# A minibinder for a YlxR domain-containing protein

This site asks a binder to satisfy an exposed strand edge, cover a small nonpolar patch and accommodate several arginines, all at once. The target is a YlxR domain-containing protein from an unclassified Candidatus Epulonipiscium, possibly a single domain of it.

Target sequence: MKDKQELIRVVRSNMGTVSIDFTGKSPGRGAYICNNLDCLQRAIKTRGLERSFKTAVPKCIYEELLRQGSV

Starting binder, 93 residues: HNLLYDAARAAGGDRELLLELMSEVADEIYRRYRDDPQKLEDLQMDMILEFFRLQGIPPPAVIPGPDRDELKSPADFARQTRENMLEAIALAQ

Backbone model:
Amino acid sequence: MKDKQELIRVVRSNMGTVSIDFTGKSPGRGAYICNNLDCLQRAIKTRGLERSFKTAVPKCIYEELLRQGSV
Amino acid sequence: HNLLYDAARAAGGDRELLLELMSEVADEIYRRYRDDPQKLEDLQMDMILEFFRLQGIPPPAVIPGPDRDELKSPADFARQTRENMLEAIALAQ
């Protein structure tokens, strides 16, 4: 059990590009997902990122999020 | 200061009044932290999570955050806070 925050910021730029924001400083609209498999799977199943961003989210973003949560 | 606690007391269990009062709290937060976007986002997330705690329901897997390109005034942050709270409620369903 960790004391630290384990949220991942995903950002949609004003150009519509979706990326994972490792710096916390990227401009654009953010959304946060807790960094564990249950949260990621729930977010995928509910289409939470697409619903929040109101745009398509590339599969590679989901694949990268799952890699971050598995390490 | 306990601006969120005061808003919860004033709302008295009225969800829509609570959302309105929290939007007013967001306006004040922006006035205090306008030069610190990460702090603004952190505090908005805290407000959203506190809303779910006060309602006794679990928050959604995805927590919406503000659009930093649209944070140009206290009114912008207040509006986005209300919009993101409503979005979080919809995502939690």

All structures and effects on binding here are a prediction model's estimates, not measurements. Each variant is compared with the parent sequence, the best design up to that point. Changes always refer to binder positions.

## E41S/D69G

Binder Glu41, in helix 3, forms a salt bridge with target Arg9 and a hydrogen bond to Tyr32. Loop residue Asp69 only grazes the target. If we introduce E41S/D69G, we see looser predicted binding.

Ser41 loses both bonds, and Gly69 makes no lasting contact. Serine is probably too short to replace the carboxylate, though glycine may also loosen the loop.

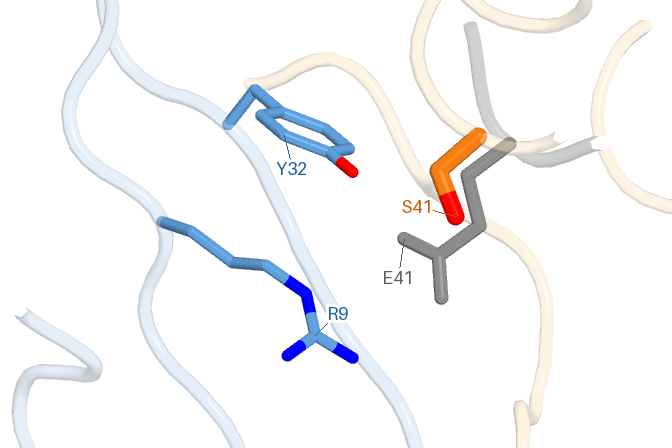
E41S beside target Arg9 and Tyr32, with the old side chain gray, the new one orange and target residues blue. Each close-up shows one of several predicted models, with close polar atoms joined by dashes; the text goes by what most predictions agree on, which may be fewer bonds.

## I63T/D67E

Binder Ile63 pairs its strand backbone with target Tyr32, and loop residue Asp67 rests on target Arg29. Following I63T/D67E, the binder is predicted to bind more weakly.

Thr63 keeps the pairing and Glu67 adds a hydrogen bond to the Arg29 backbone, but binder Pro66 loses its backbone bond to target Gly30. The longer acid may shift the loop, or threonine may be too polar.

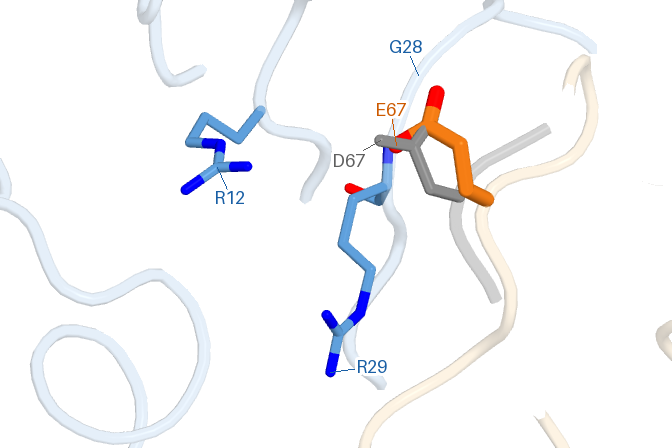
D67E near target Arg12, Gly28 and Arg29.

## E41D/R68P

Binder Glu41 holds target Arg9 and Tyr32. Loop residue Arg68 bonds to the target backbone at Gly24, Lys25, Ser26 and Gly28, close to the like-charged Arg9. With E41D/R68P, predicted affinity holds steady, and the parent stays.

Asp41 keeps both bonds, so a shorter acid seems adequate. Pro68 gives up the hydrogen bonds and lies against target Gly28 and Arg29. Relief of charge repulsion may offset that loss.

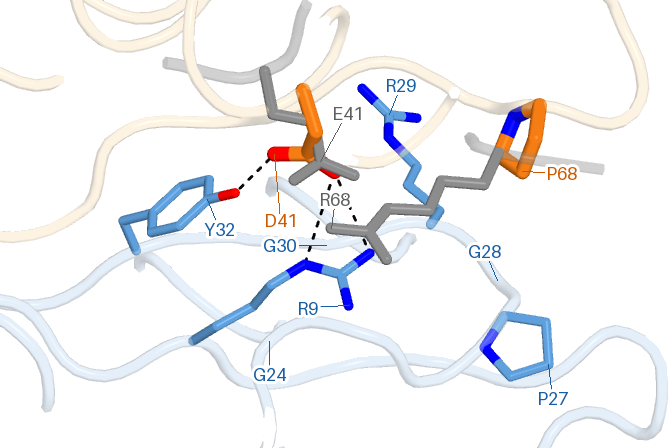
R68P and E41D with target Arg9, Gly28, Arg29 and Tyr32.

## V25I/E87L

Binder Val25, in helix 2, makes no lasting target contact. Glu87, in helix 4, has a salt bridge to target Arg29 and a hydrogen bond to Ser52. If we introduce V25I/E87L, the model gives tighter binding, and this becomes the parent sequence.

Leu87 sits against Ser52 without either bond, while Ile25 stays off the interface. Leucine may be cheaper to bury than a carboxylate, or isoleucine may firm up the fold; the two are not separated.

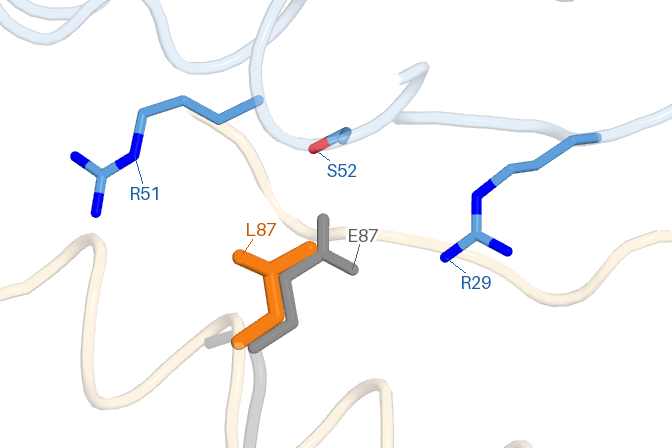
E87L among target Arg29, Arg51 and Ser52.

## P66M/D69E

Binder Pro66 ends the strand with a backbone bond to target Gly30, and Asp69 skims target Asn14, Pro27 and Gly28. Following P66M/D69E, the binder is expected to bind about as strongly as before, so the parent stays.

Met66 preserves the bond, and Glu69 settles against Asn14 and Pro27. These peripheral contacts apparently add little.

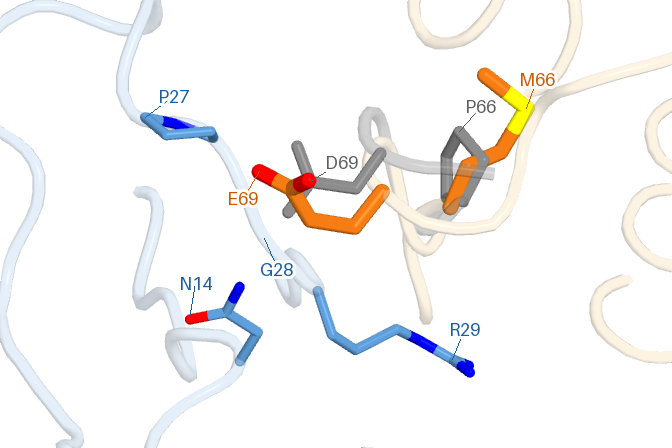
P66M and D69E near target Asn14, Pro27, Gly28 and Arg29.

## E41M/N84E

Binder Glu41 engages target Arg9 and Tyr32, while Asn84 in helix 4 hydrogen-bonds to target Arg29. With E41M/N84E, computed affinity falls.

Glu84 gains a salt bridge to Arg29, but Met41 merely leans on Arg9. Together with the serine and aspartate variants, this suggests that position 41 needs its negative charge.

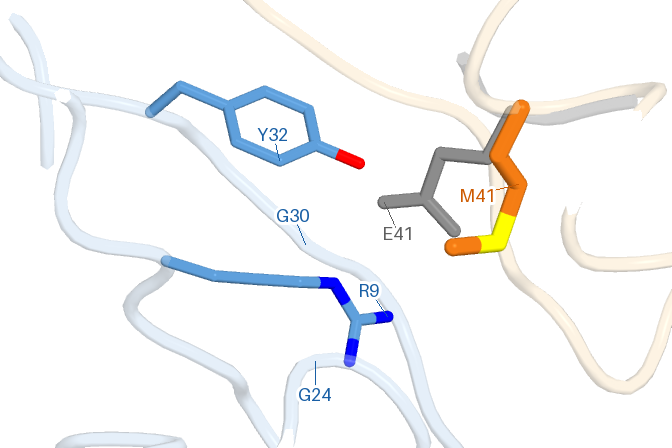
E41M beside target Arg9 and Tyr32.

## L49M/R68Q

Binder Leu49, in helix 3, brushes target Met1 and Lys4. Arg68 bonds to the target backbone at Gly24, Ser26 and Gly28. If we introduce L49M/R68Q, predicted binding is steady, and the parent is kept.

Met49 contacts target Met1, while Gln68 nearly lets go. As with proline, losing the bonds may be balanced by removing a positive charge near target Arg9.

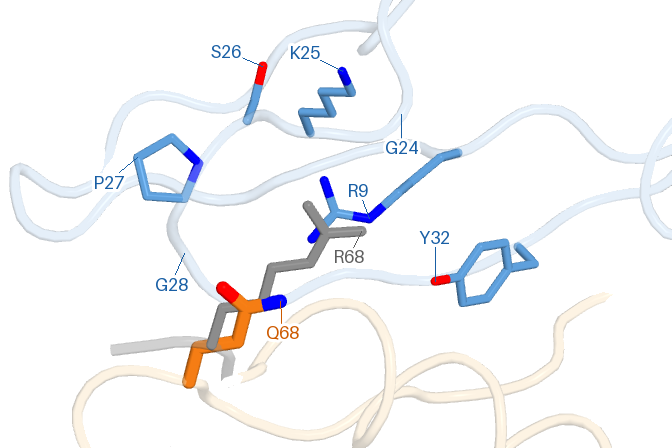
R68Q with target Arg9 and the loop from Gly24 to Gly28.

## I63L/L91F

Binder Ile63 pairs with target Tyr32, and Leu91 in helix 4 covers target Gly48 and Arg51. Following I63L/L91F, the modelled binder holds the target more weakly.

Both new residues keep those contacts, but binder Leu87 leaves target Ser52. The larger ring may nudge helix 4 out of place.

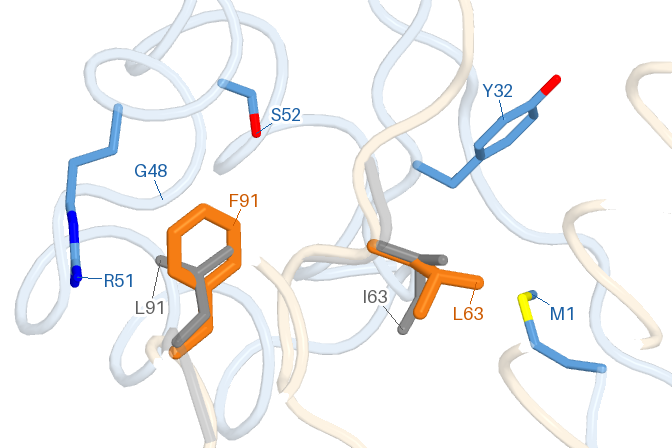
L91F and I63L with target Tyr32, Gly48, Arg51 and Ser52.

## E41Y/V62Y

Binder Glu41 bonds to target Arg9 and Tyr32. Strand residue Val62 nestles among target Ile33, Ala43, Gly48 and Leu49. With E41Y/V62Y, predicted affinity falls sharply.

The model cannot place the binder reliably, so new contacts are unknown. Tyrosine plausibly overfills the valine pocket, and the acid at 41 is also gone.

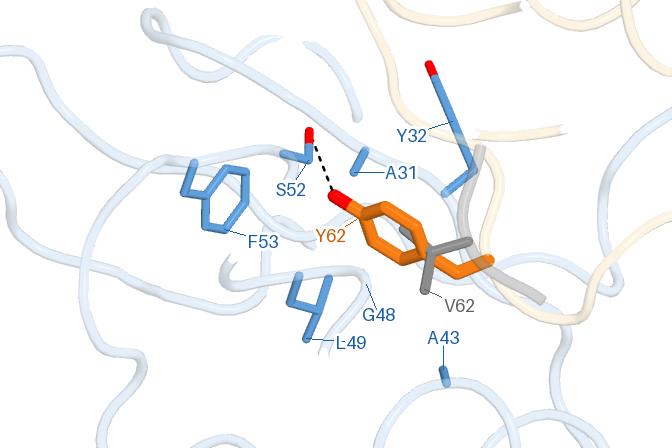
V62Y near target Ala43, Gly48, Leu49 and Ser52.

## V62Y/R68Q

Binder Val62 fills the nonpolar pocket, and Arg68 holds the target loop around Gly24. If we introduce V62Y/R68Q, we see far looser predicted binding.

Again, no trustworthy arrangement emerges. R68Q is tolerated alongside L49M, which points to the bulk of Tyr62.

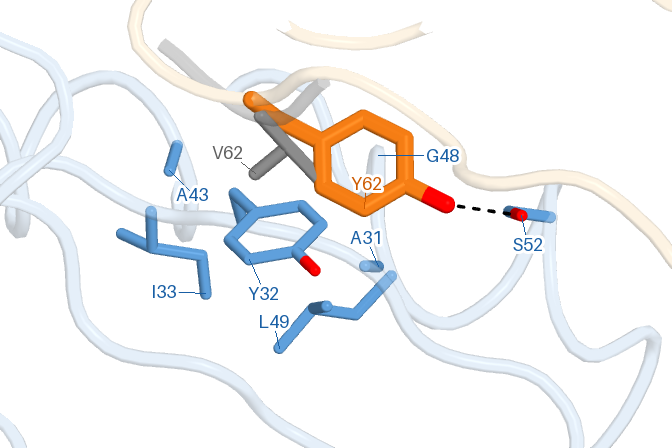
V62Y among target Ile33, Ala43, Gly48 and Leu49.

## P60W/V62N

Binder Pro60, in the loop before the strand, grazes target Arg42, and Val62 occupies its pocket. Following P60W/V62N, the binder is predicted to bind much more weakly.

Trp60 reaches target Lys2 and Leu7. Asn62 hydrogen-bonds to target Ser52 and the Gly48 backbone, but leaves Ala43 and Leu49. Polar bonds probably substitute poorly for nonpolar packing here, though tryptophan may share the cost.

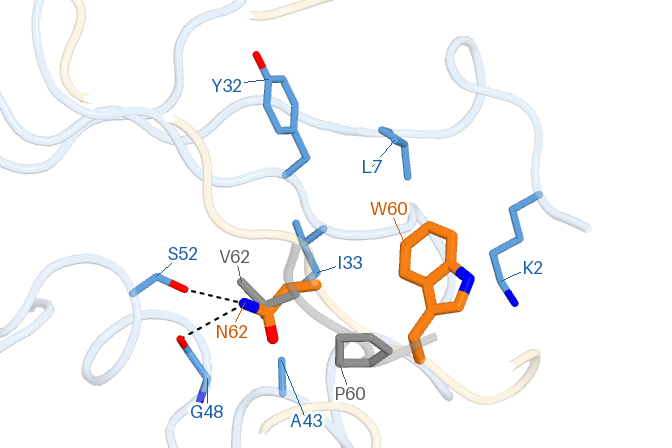
V62N and P60W with target Lys2, Leu7, Ile33, Gly48 and Ser52.

## P64E/D69L

Binder Pro64, mid-strand, lightly touches target Arg29, Gly30, Ala31 and Ser52, while Asp69 sits at the rim. With P64E/D69L, computed affinity drops steeply.

Glu64 gains a salt bridge to Arg29, Leu69 has no lasting contact, and binder helix 3 loses touch with target Lys4. These contacts hardly explain so large a drop; proline may help shape the strand.

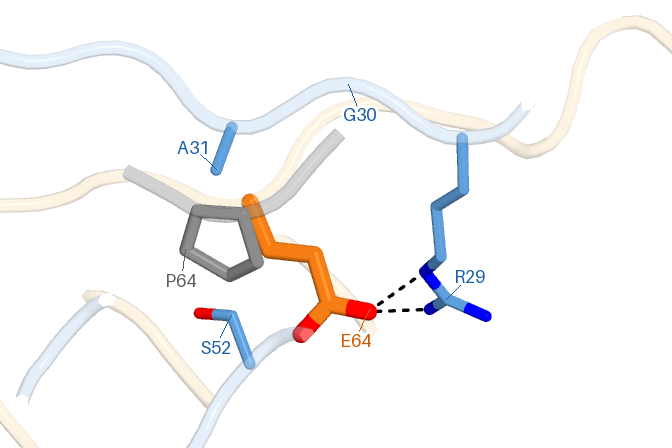
P64E near target Arg29, Gly30, Ala31 and Ser52.

## D67Y/L91H

Binder Asp67 lies against target Arg29, and Leu91 against target Gly48 and Arg51. If we introduce D67Y/L91H, the model gives much looser binding.

Tyr67 hydrogen-bonds to Arg29, but neighboring binder residues lose backbone bonds to target Ser26, Gly28 and Gly30. His91 loses Gly48. A displaced loop and poorer nonpolar cover could both contribute.

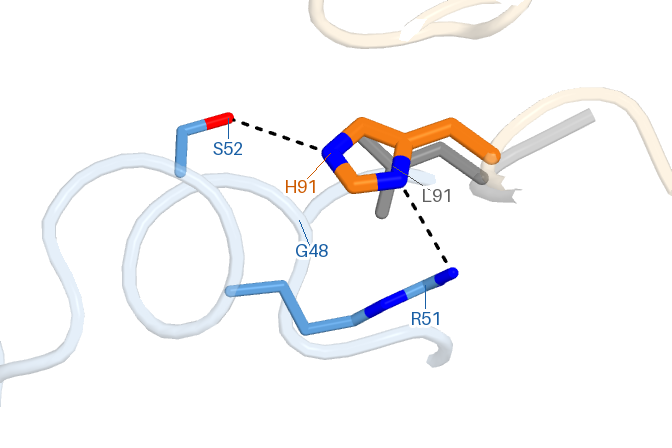
L91H beside target Gly48, Arg51 and Ser52.

## L49Y/D67W

Binder Leu49 skims target Met1 and Lys4, and Asp67 contacts target Arg29. Following L49Y/D67W, the binder is expected to bind more weakly.

Tyr49 reaches target Leu7, and Trp67 spreads over target Arg12, Gly28 and Arg29. Bonds to target Gly30 and Ser26 disappear, as with glutamate and tyrosine at 67, suggesting that larger residues distort this loop.

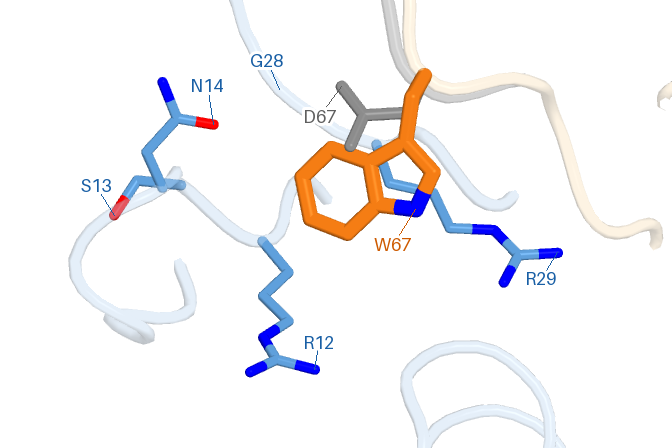
D67W near target Arg12, Gly28 and Arg29.

## I63L/A90E

Binder Ile63 pairs with target Tyr32, and Ala90 in helix 4 just reaches target Arg51. With I63L/A90E, predicted affinity holds steady, leaving the parent in place.

Leu63 keeps the pairing, and Glu90 forms a salt bridge with Arg51. This makes L91F the likelier cause of the earlier I63L/L91F decline, unless the new bridge masks a cost of Leu63.

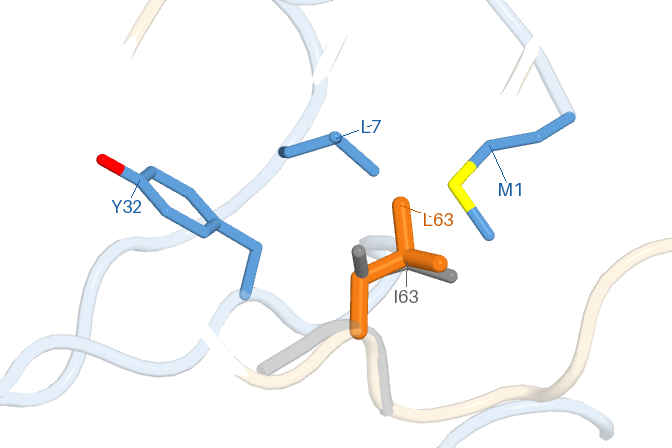
I63L with target Met1, Leu7 and Tyr32.

## L17K/P66V

Binder Leu17, in helix 2, lies off the interface, and Pro66 bonds through its backbone to target Gly30. If we introduce L17K/P66V, we see tighter predicted binding, and this becomes the parent sequence.

The contacts are unchanged and do not explain the gain. Branched valine favors strand geometry and lysine may suit the binder's surface, but neither is tested alone.

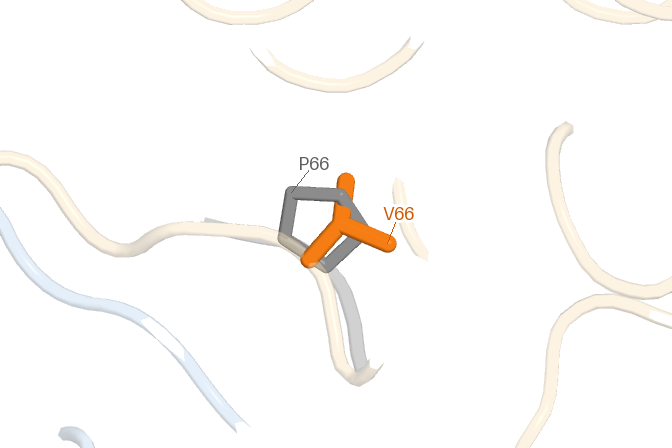
P66V, with no target residue close enough to be drawn.

## Q38D/R68Q

Binder Gln38, in helix 3, and Arg68 both hydrogen-bond to the backbone of target Gly24. Following Q38D/R68Q, the modelled binder holds the target more weakly.

Both new residues make only glancing contact. Since R68Q is tolerated in an earlier variant, the cost may come from Asp38 or from releasing both holds on Gly24 together.

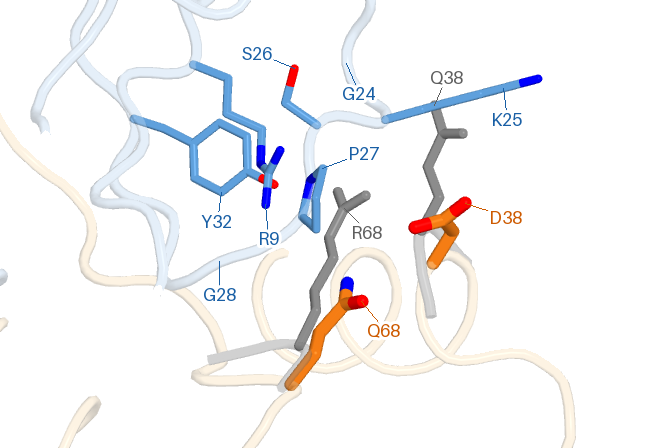
R68Q and Q38D with target Arg9, Gly24, Lys25 and Gly28.

## M45W/D69S

Binder Met45, in helix 3, rests on target Leu7 and Tyr32, while Asp69 barely meets the target. With M45W/D69S, computed affinity falls a long way.

Trp45 extends to target Lys2 and Lys4, and Ser69 hydrogen-bonds to target Asn14. The rigid ring may fit worse than flexible methionine. However, every variant that removes the acid at 69 also declines, so that loss may matter too.

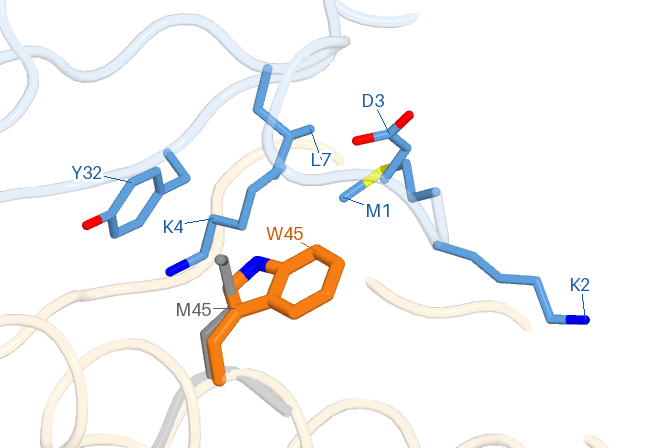
M45W among target Lys2, Lys4, Leu7 and Tyr32.

## The resulting design

The best design carries L17K/V25I/P66V/E87L. It has a confidently modelled interface and is predicted to bind far better than the start.

Final sequence: HNLLYDAARAAGGDREKLLELMSEIADEIYRRYRDDPQKLEDLQMDMILEFFRLQGIPPPAVIPGVDRDELKSPADFARQTRENMLLAIALAQ

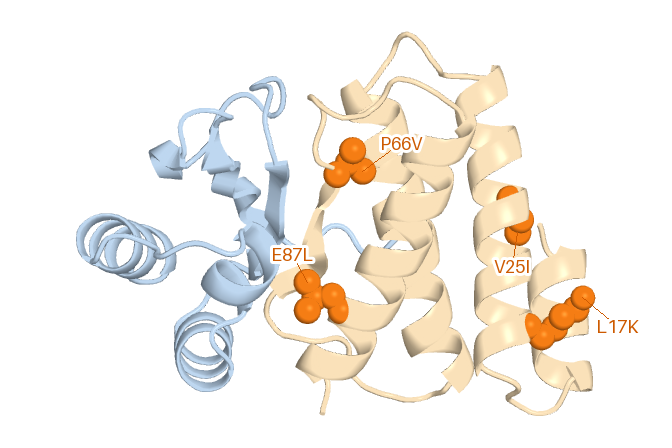
The final complex, with the target pale blue, the binder pale orange and the changed side chains as orange spheres.

## What this target wants

The predictions favor a binder strand that pairs with target Gly30 and Tyr32 through the backbone of positions 63, 65 and 66. They favor a small nonpolar valine at 62, an acid at 41 facing target Arg9 and Tyr32, and methionine at 45 over target Leu7. The best design also has leucines at 87 and 91 against the target helix around Arg51, valine at 66, proline at 64, glutamine at 38 and aspartate at 67 and 69. Position 68 appears more forgiving.

Because the changes come in pairs, these preferences are inferences. The predictions argue against bulky or polar residues at 62, loss of the acid at 41, and large rings at 45, 67 or 91. Added salt bridges to the target's arginines bring no predicted gain in these variants, and preserving strand pairing and snug nonpolar packing appears to matter more.